# Mutating a nanobody against a Nitrospirota outer membrane lipoprotein

The starting design was a 125-residue nanobody that set all three CDR loops against a mostly helical face of its target, an outer membrane lipoprotein from Nitrospirota.

Starting design: QVQLQESGGGLVQPGGSLRLSCAASGFTDDILKMGWFRQAPGKEREFVAASDLIIGGTNYADSVKGRFTISTDNAKNTVYLQMNSLNSGDTAVYYCAALLLFTSLSFRESNVSYWGQGTQVTVSS

Target: MEMKKSTWRKGVILSILALLLTSPLMAEENPYDKAVRAYMKKDFRTAVKYLKEYVAQKPDAQAYYLLGYALYKQKRHAESAKYFEEAYILDPNISPVITK

This is the structural model for those sequences.
Amino acid sequence: MEMKKSTWRKGVILSILALLLTSPLMAEENPYDKAVRAYMKKDFRTAVKYLKEYVAQKPDAQAYYLLGYALYKQKRHAESAKYFEEAYILDPNISPVITK
Amino acid sequence: QVQLQESGGGLVQPGGSLRLSCAASGFTDDILKMGWFRQAPGKEREFVAASDLIIGGTNYADSVKGRFTISTDNAKNTVYLQMNSLNSGDTAVYYCAALLLFTSLSFRESNVSYWGQGTQVTVSS
Repeated sequence: MEMKKSTWRKGVILSILALLLTSPLMAEENPYDKAVRAYMKKDFRTAVKYLKEYVAQKPDAQAYYLLGYALYKQKRHAESAKYFEEAYILDPNISPVITK
Repeated sequence: QVQLQESGGGLVQPGGSLRLSCAASGFTDDILKMGWFRQAPGKEREFVAASDLIIGGTNYADSVKGRFTISTDNAKNTVYLQMNSLNSGDTAVYYCAALLLFTSLSFRESNVSYWGQGTQVTVSS
């Protein structure tokens, strides 16, 4: 490994980033974060499961809205519309959903 | 992470039309909504129109309803604003905006995740 001054500084930055990325202290993740991760992987069934767990503990407009999107992706349109309405009830400033 | 590029602005006579385009690039899979804001000289930036890229719904400011039409091409991650019956009150810098999954549920200025650099629309009498 060549130890040029600029290479050495890049190596230190990469090591710090690797340490941060491998931190083991994130052992328990709440259901909302699990749902977001599942949604990003296009696992909409799992996203719905965790979002339902999350809102069962406490009503949350953002969680209801994400439920609406996840259900829509599964073509569960009636359920999707219901959760968009729940989100609007909690936060009337949410952009309206217009079905077509 | 997401770049927005507007085009289509320019100078137009009252009653004329323009079509704005905004192409999104980068990590676009998480974009929920795209739309347009505008800022006239000496005024605050205001909402114009938005499209929901997931479910296809649209929303418009009252001042542009019936004159402006927002549309999308999801295959190109592009949103368009067709502006008809333009008047001097429409003179502004028009900004493309994108709202991502983790920021907010409402398409409001304070919740926008990414902004374009703006395109000037001038309606000259």

Numbering runs sequentially along each chain and follows no antibody scheme. Binder Leu32 in CDR1 and Asp52 and Ile54 in CDR2 gathered around target Tyr69, while binder Ile55 lay against target Tyr72 and Phe84. In CDR3, Leu101, Phe102 and Leu105 covered a largely hydrophobic surface including target Val36, Tyr39, Met40 and Tyr65. All structures and outcomes here were computed, and none was tested by experiment.

## Serine in place of Leu32, tryptophan in place of Phe102, isoleucine in place of Leu105

This mutant came out ahead in the prediction and became the parent, the design on which further mutations were made. Ser32 still touched target Tyr69. Trp102 kept the packing against target Val36 and Met40 and added a backbone hydrogen bond to target Tyr32. Ile105 reached target Ala61, and both it and binder Leu101 gained backbone hydrogen bonds to target Gln62. CDR3 may have been better anchored, though no single mutation could be credited.

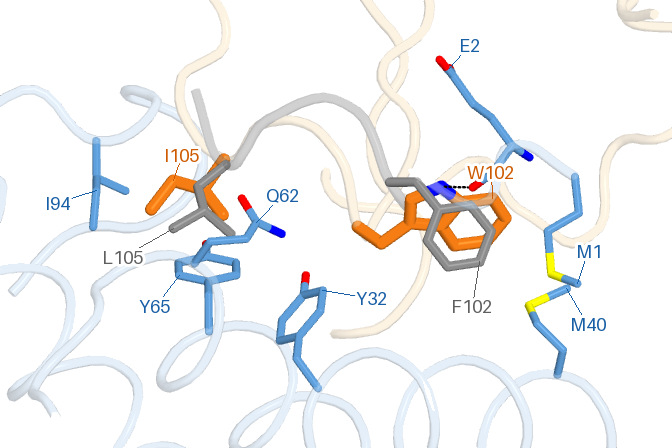
Isoleucine in place of Leu105 and tryptophan in place of Phe102 near target Tyr32, Met40 and Gln62, with old side chains gray, new ones orange and target residues blue. The close-ups each come from a single predicted structure, whose polar contacts are dashed; only those that persist from model to model count as bonds in the text.

## Serine in place of Asp52

The prediction put this mutant far behind the parent, with no reliable placement on the target. Asp52 had packed against target Tyr69 and hydrogen-bonded to it. Serine, shorter and uncharged, probably could not stand in for the carboxylate.

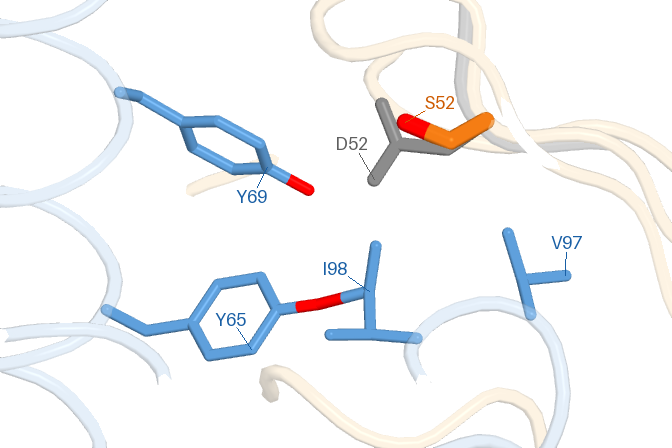
Serine in place of Asp52, overlaid on the parent's pose near target Tyr65 and Tyr69.

## Phenylalanine in place of Ile54, valine in place of Gly57, methionine in place of Trp102

These mutations fell far behind, leaving no trustworthy model of the complex. Ile54 had rested on target Tyr69 and Trp102 on target Val36 and Met40, while Gly57 only grazed target Val97. Crowding in CDR2 and loss of the indole ring were both plausible causes.

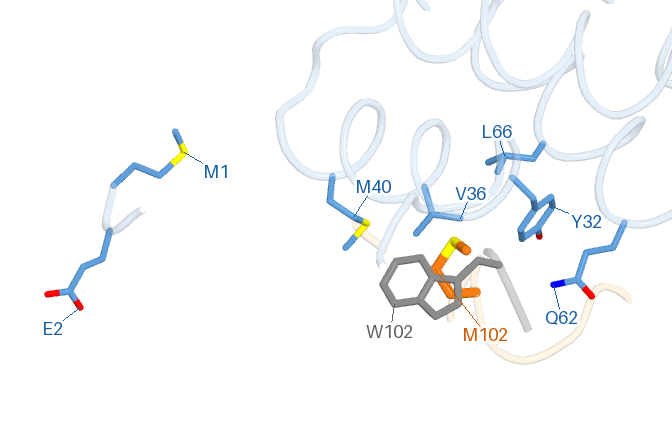
Methionine in place of Trp102, near target Tyr32, Val36 and Met40.

## Arginine in place of both Ser51 and Trp102

The double mutant came out ahead and was carried forward. Arg102 gave up packing on target Met40 but kept the contacts with target Tyr32 and Val36 and formed a salt bridge to target Asp33. Arg51, in CDR2, made no lasting contact, so the new charge pair seemed the likelier contributor.

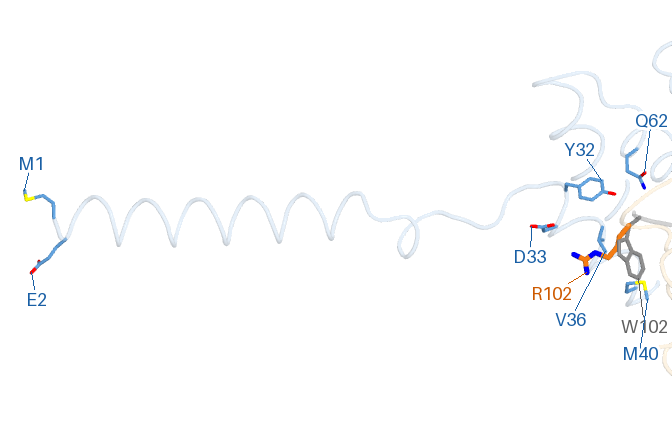
Arginine in place of Trp102, near target Asp33, Val36 and Met40.

## Tryptophan in place of Arg102

This reversion landed behind the parent. Tryptophan packed against target Tyr32, Val36 and Met40, but the salt bridge to target Asp33 was gone. In this background, the charge pair apparently outweighed broader packing.

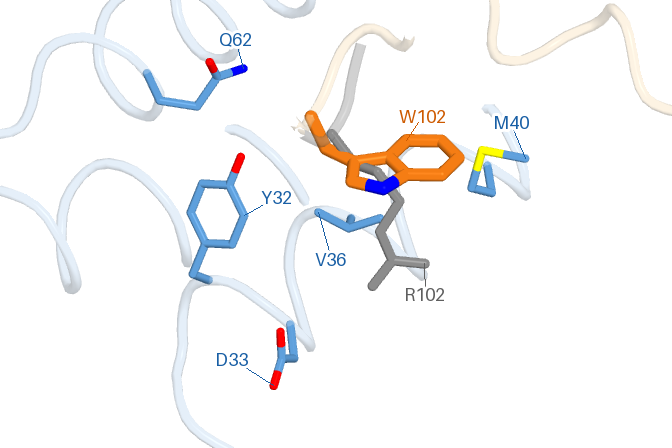
Tryptophan in place of Arg102, near target Tyr32, Asp33 and Met40.

## Glycine in place of Asp29, asparagine in place of Ala50, proline in place of Leu101, tryptophan in place of Arg102

Together these came out ahead, and all four entered the parent. Pro101 let go of target Leu66 but held target Tyr39, Gln62 and Tyr69. Trp102 lacked the salt bridge but now spread over target Val36, Tyr39, Met40 and Leu66. The compact proline may have made room for the indole, which would explain why tryptophan fared differently here. Gly29 and Asn50 had no consistent contacts, though indirect effects remained possible.

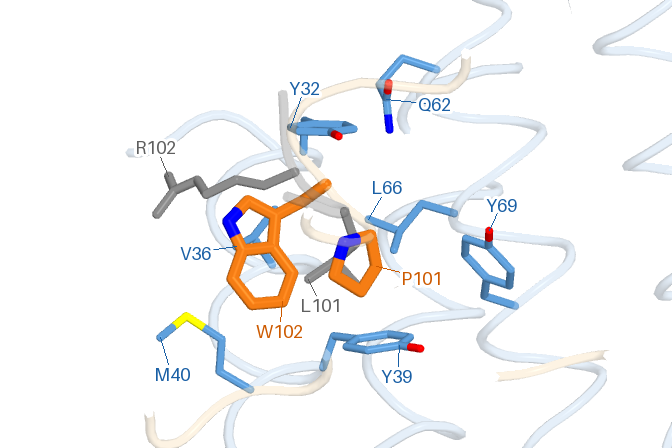
Tryptophan in place of Arg102 and proline in place of Leu101, near target Tyr39, Met40 and Leu66.

## Proline in place of Asp30, glutamate in place of Asp52, leucine in place of Ile54

This mutant trailed far behind and could not be placed with confidence. Proline removed the charge that had paired binder Asp30 with target Lys73, and the other mutations reshaped two side chains lying on target Tyr69. Any of them could have been responsible.

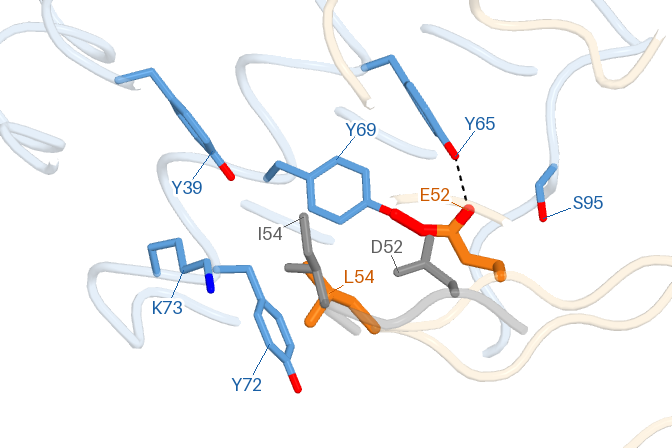
Leucine in place of Ile54 and glutamate in place of Asp52, near target Tyr69 and Lys73.

## Aspartate in place of Ser106

The prediction was about level, so the parent stayed. Both side chains merely brushed the target loop around Asn93 and Ile94, which probably left the added charge little to act on.

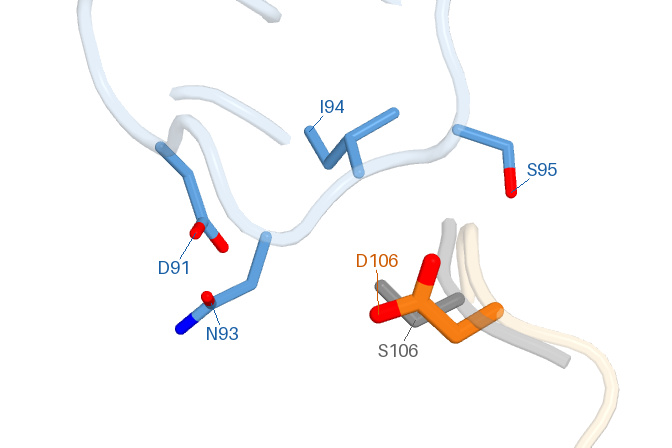
Aspartate in place of Ser106, near target Asn93, Ile94 and Ser95.

## Glutamine in place of Asp30, methionine in place of Ile55, arginine in place of Pro101, alanine in place of Ser106

The combination finished far behind, without a dependable pose. It neutralized the partner of target Lys73 and replaced the isoleucine spanning target Tyr69, Tyr72 and Phe84. It also put a long, charged side chain where proline had met target Tyr39 and Tyr69. These effects could not be separated.

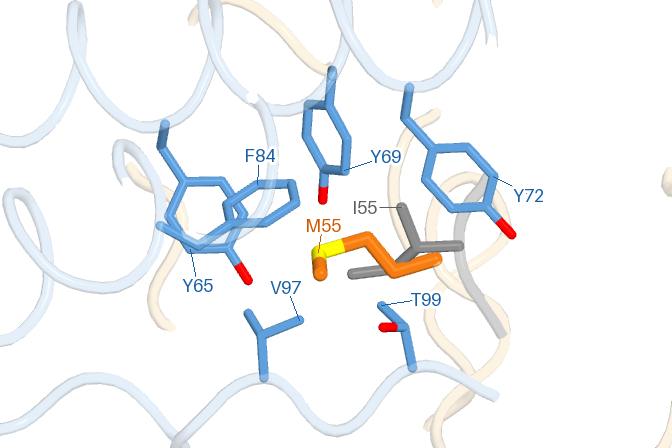
Methionine in place of Ile55, overlaid on the parent's pose near target Tyr69, Tyr72 and Phe84.

## Threonine in place of Ser32, leucine in place of both Ile54 and Ile55, tyrosine in place of Ser104

This mutant came out far behind. Packing around target Tyr69 largely survived, and binder Asp30 gained a salt bridge to target Lys42, while Tyr104 lost serine's backbone hydrogen bond to target Gln62. The contacts did not explain so large a drop.

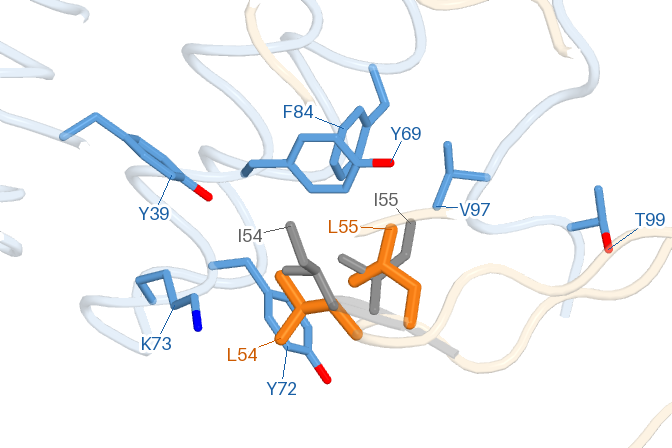
Leucine in place of Ile54 and Ile55, near target Tyr69, Tyr72 and Phe84.

## Glutamate in place of Asp52, serine in place of Ile54, tryptophan in place of Ser106

The prediction left this mutant far behind, and its pose shifted. Glu52 hydrogen-bonded to target Tyr65 and Tyr69, Ser54 moved to target Tyr72, and Trp106 engaged target Asp91 and Ile94. Neither mutated CDR2 residue still packed against target Tyr69, a loss the new contacts may have failed to offset.

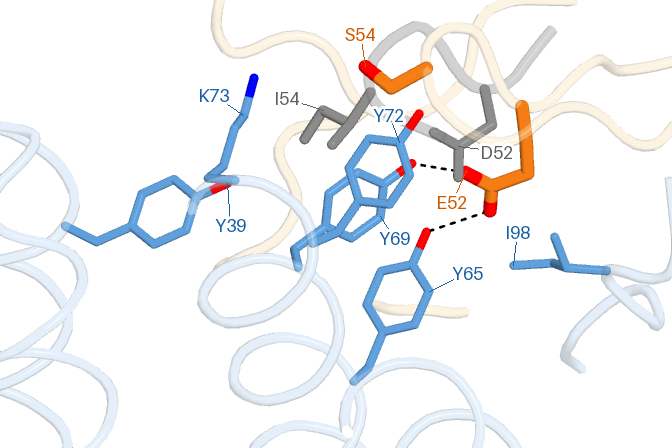
Serine in place of Ile54 and glutamate in place of Asp52, near target Tyr65, Tyr69 and Tyr72.

## Threonine in place of Asp52, glutamine in place of Ile55

This pair fell far behind, and no credible pose emerged. Threonine removed the carboxylate beside target Tyr69, while glutamine brought a polar amide to a position that had faced target Tyr72 and Phe84. Either could have been costly.

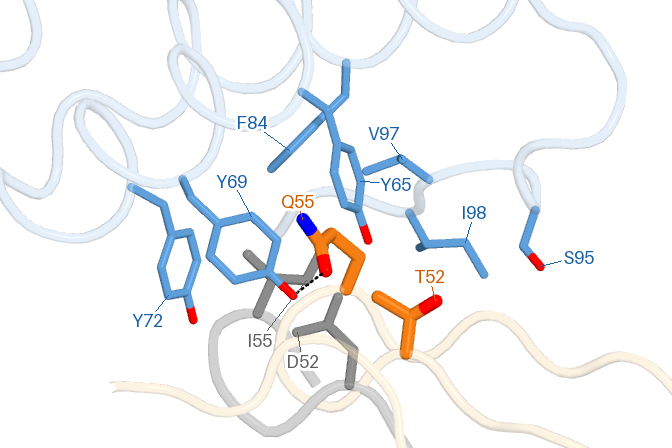
Glutamine in place of Ile55 and threonine in place of Asp52, near target Tyr69, Tyr72 and Phe84.

## Arginine in place of Ser104

This CDR3 mutation moved ahead in the prediction and was kept. Serine's backbone hydrogen bond to target Gln62 disappeared, and arginine only skimmed that residue, so the contacts left the gain unexplained.

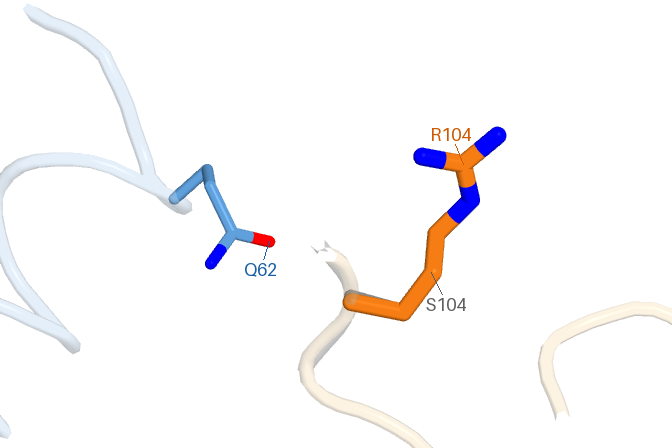
Arginine in place of Ser104, near target Gln62.

## Glutamine in place of Pro101

Glutamine came out far behind the new parent. It kept the packing on target Tyr39 and Tyr69 and hydrogen-bonded to the former, but lost the backbone bond to target Gln62. Although new contacts formed elsewhere, binder Asp30 lost its hold on target Tyr39 and Lys73, suggesting that glutamine had displaced it.

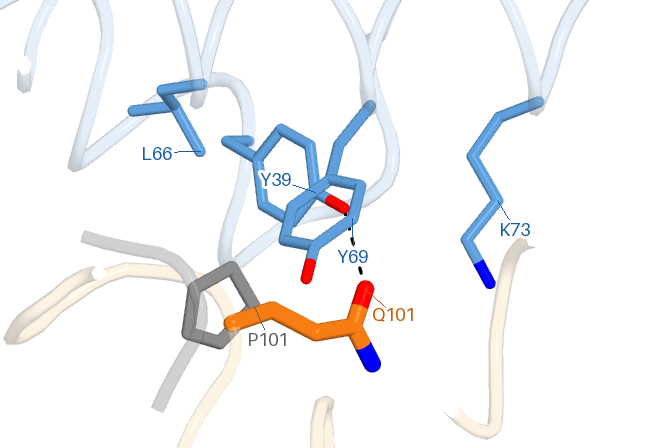
Glutamine in place of Pro101, near target Tyr39, Tyr69 and Lys73.

## Aspartate in place of Asn50

This mutant ran roughly even with the parent and was not kept. Neither residue at this CDR2 position touched the target consistently.

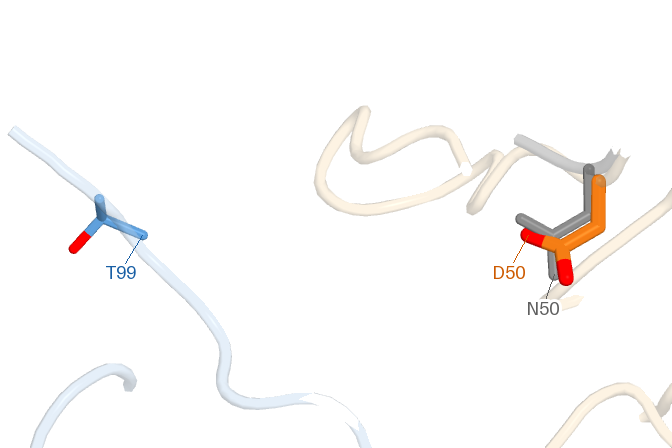
Aspartate in place of Asn50, shown with target Thr99.

## Glycine in place of Asp30, leucine in place of both Ser32 and Pro101

These mutations ended far behind, with no convincing placement. Glycine removed the side chain that had bonded to target Tyr39 and Lys73. Both leucines had been accommodated in the starting design, which cast suspicion on the glycine, although their surroundings had since changed.

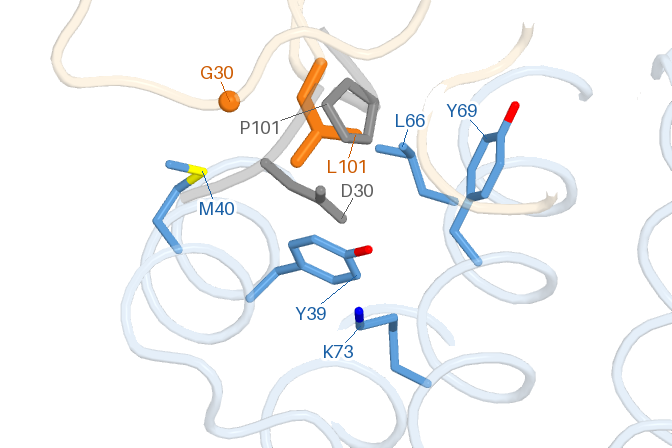
Leucine in place of Pro101 and glycine in place of Asp30, near target Tyr39, Leu66 and Lys73.

## The resulting design and the target's preferences

The best design was the parent that gained Arg104, and its confidently predicted interface came out far ahead of the start. It also carried Gly29, Ser32, Asn50, Arg51, Pro101, Trp102 and Ile105.

Final design: QVQLQESGGGLVQPGGSLRLSCAASGFTGDISKMGWFRQAPGKEREFVANRDLIIGGTNYADSVKGRFTISTDNAKNTVYLQMNSLNSGDTAVYYCAALLPWTRISFRESNVSYWGQGTQVTVSS

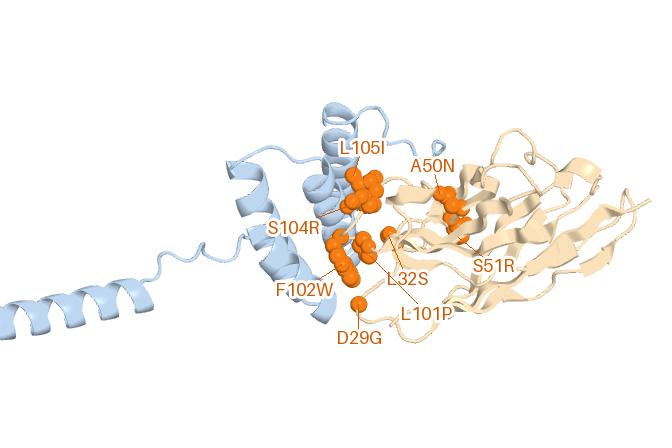
The final complex, with the target pale blue, the binder pale orange and side chains that differ from the start as orange spheres.

The predictions favored a binder that surrounded target Tyr69, using aspartate at position 52 for a hydrogen bond and isoleucines at 54 and 55 for packing that extended to target Tyr72, Lys73 and Phe84. They also favored aspartate at binder position 30, facing target Tyr39 and Lys73. In CDR3, the preferred combination was a compact proline at 101, tryptophan at 102 across the target's Val36, Met40 and Leu66 patch, and a hydrophobic isoleucine at 105 against target Tyr65 and Ile94. Arginine did better than tryptophan at 102 when leucine preceded it, and arginine at 104 helped for no visible reason.

The clearest mutations to avoid were serine at 52 and glutamine at 101. Every mutant that altered binder Asp30, Asp52, Ile54 or Ile55 also fell far behind, though mostly alongside other changes, so individual blame stayed uncertain. Aspartate at the peripheral binder positions 50 and 106 made little predicted difference.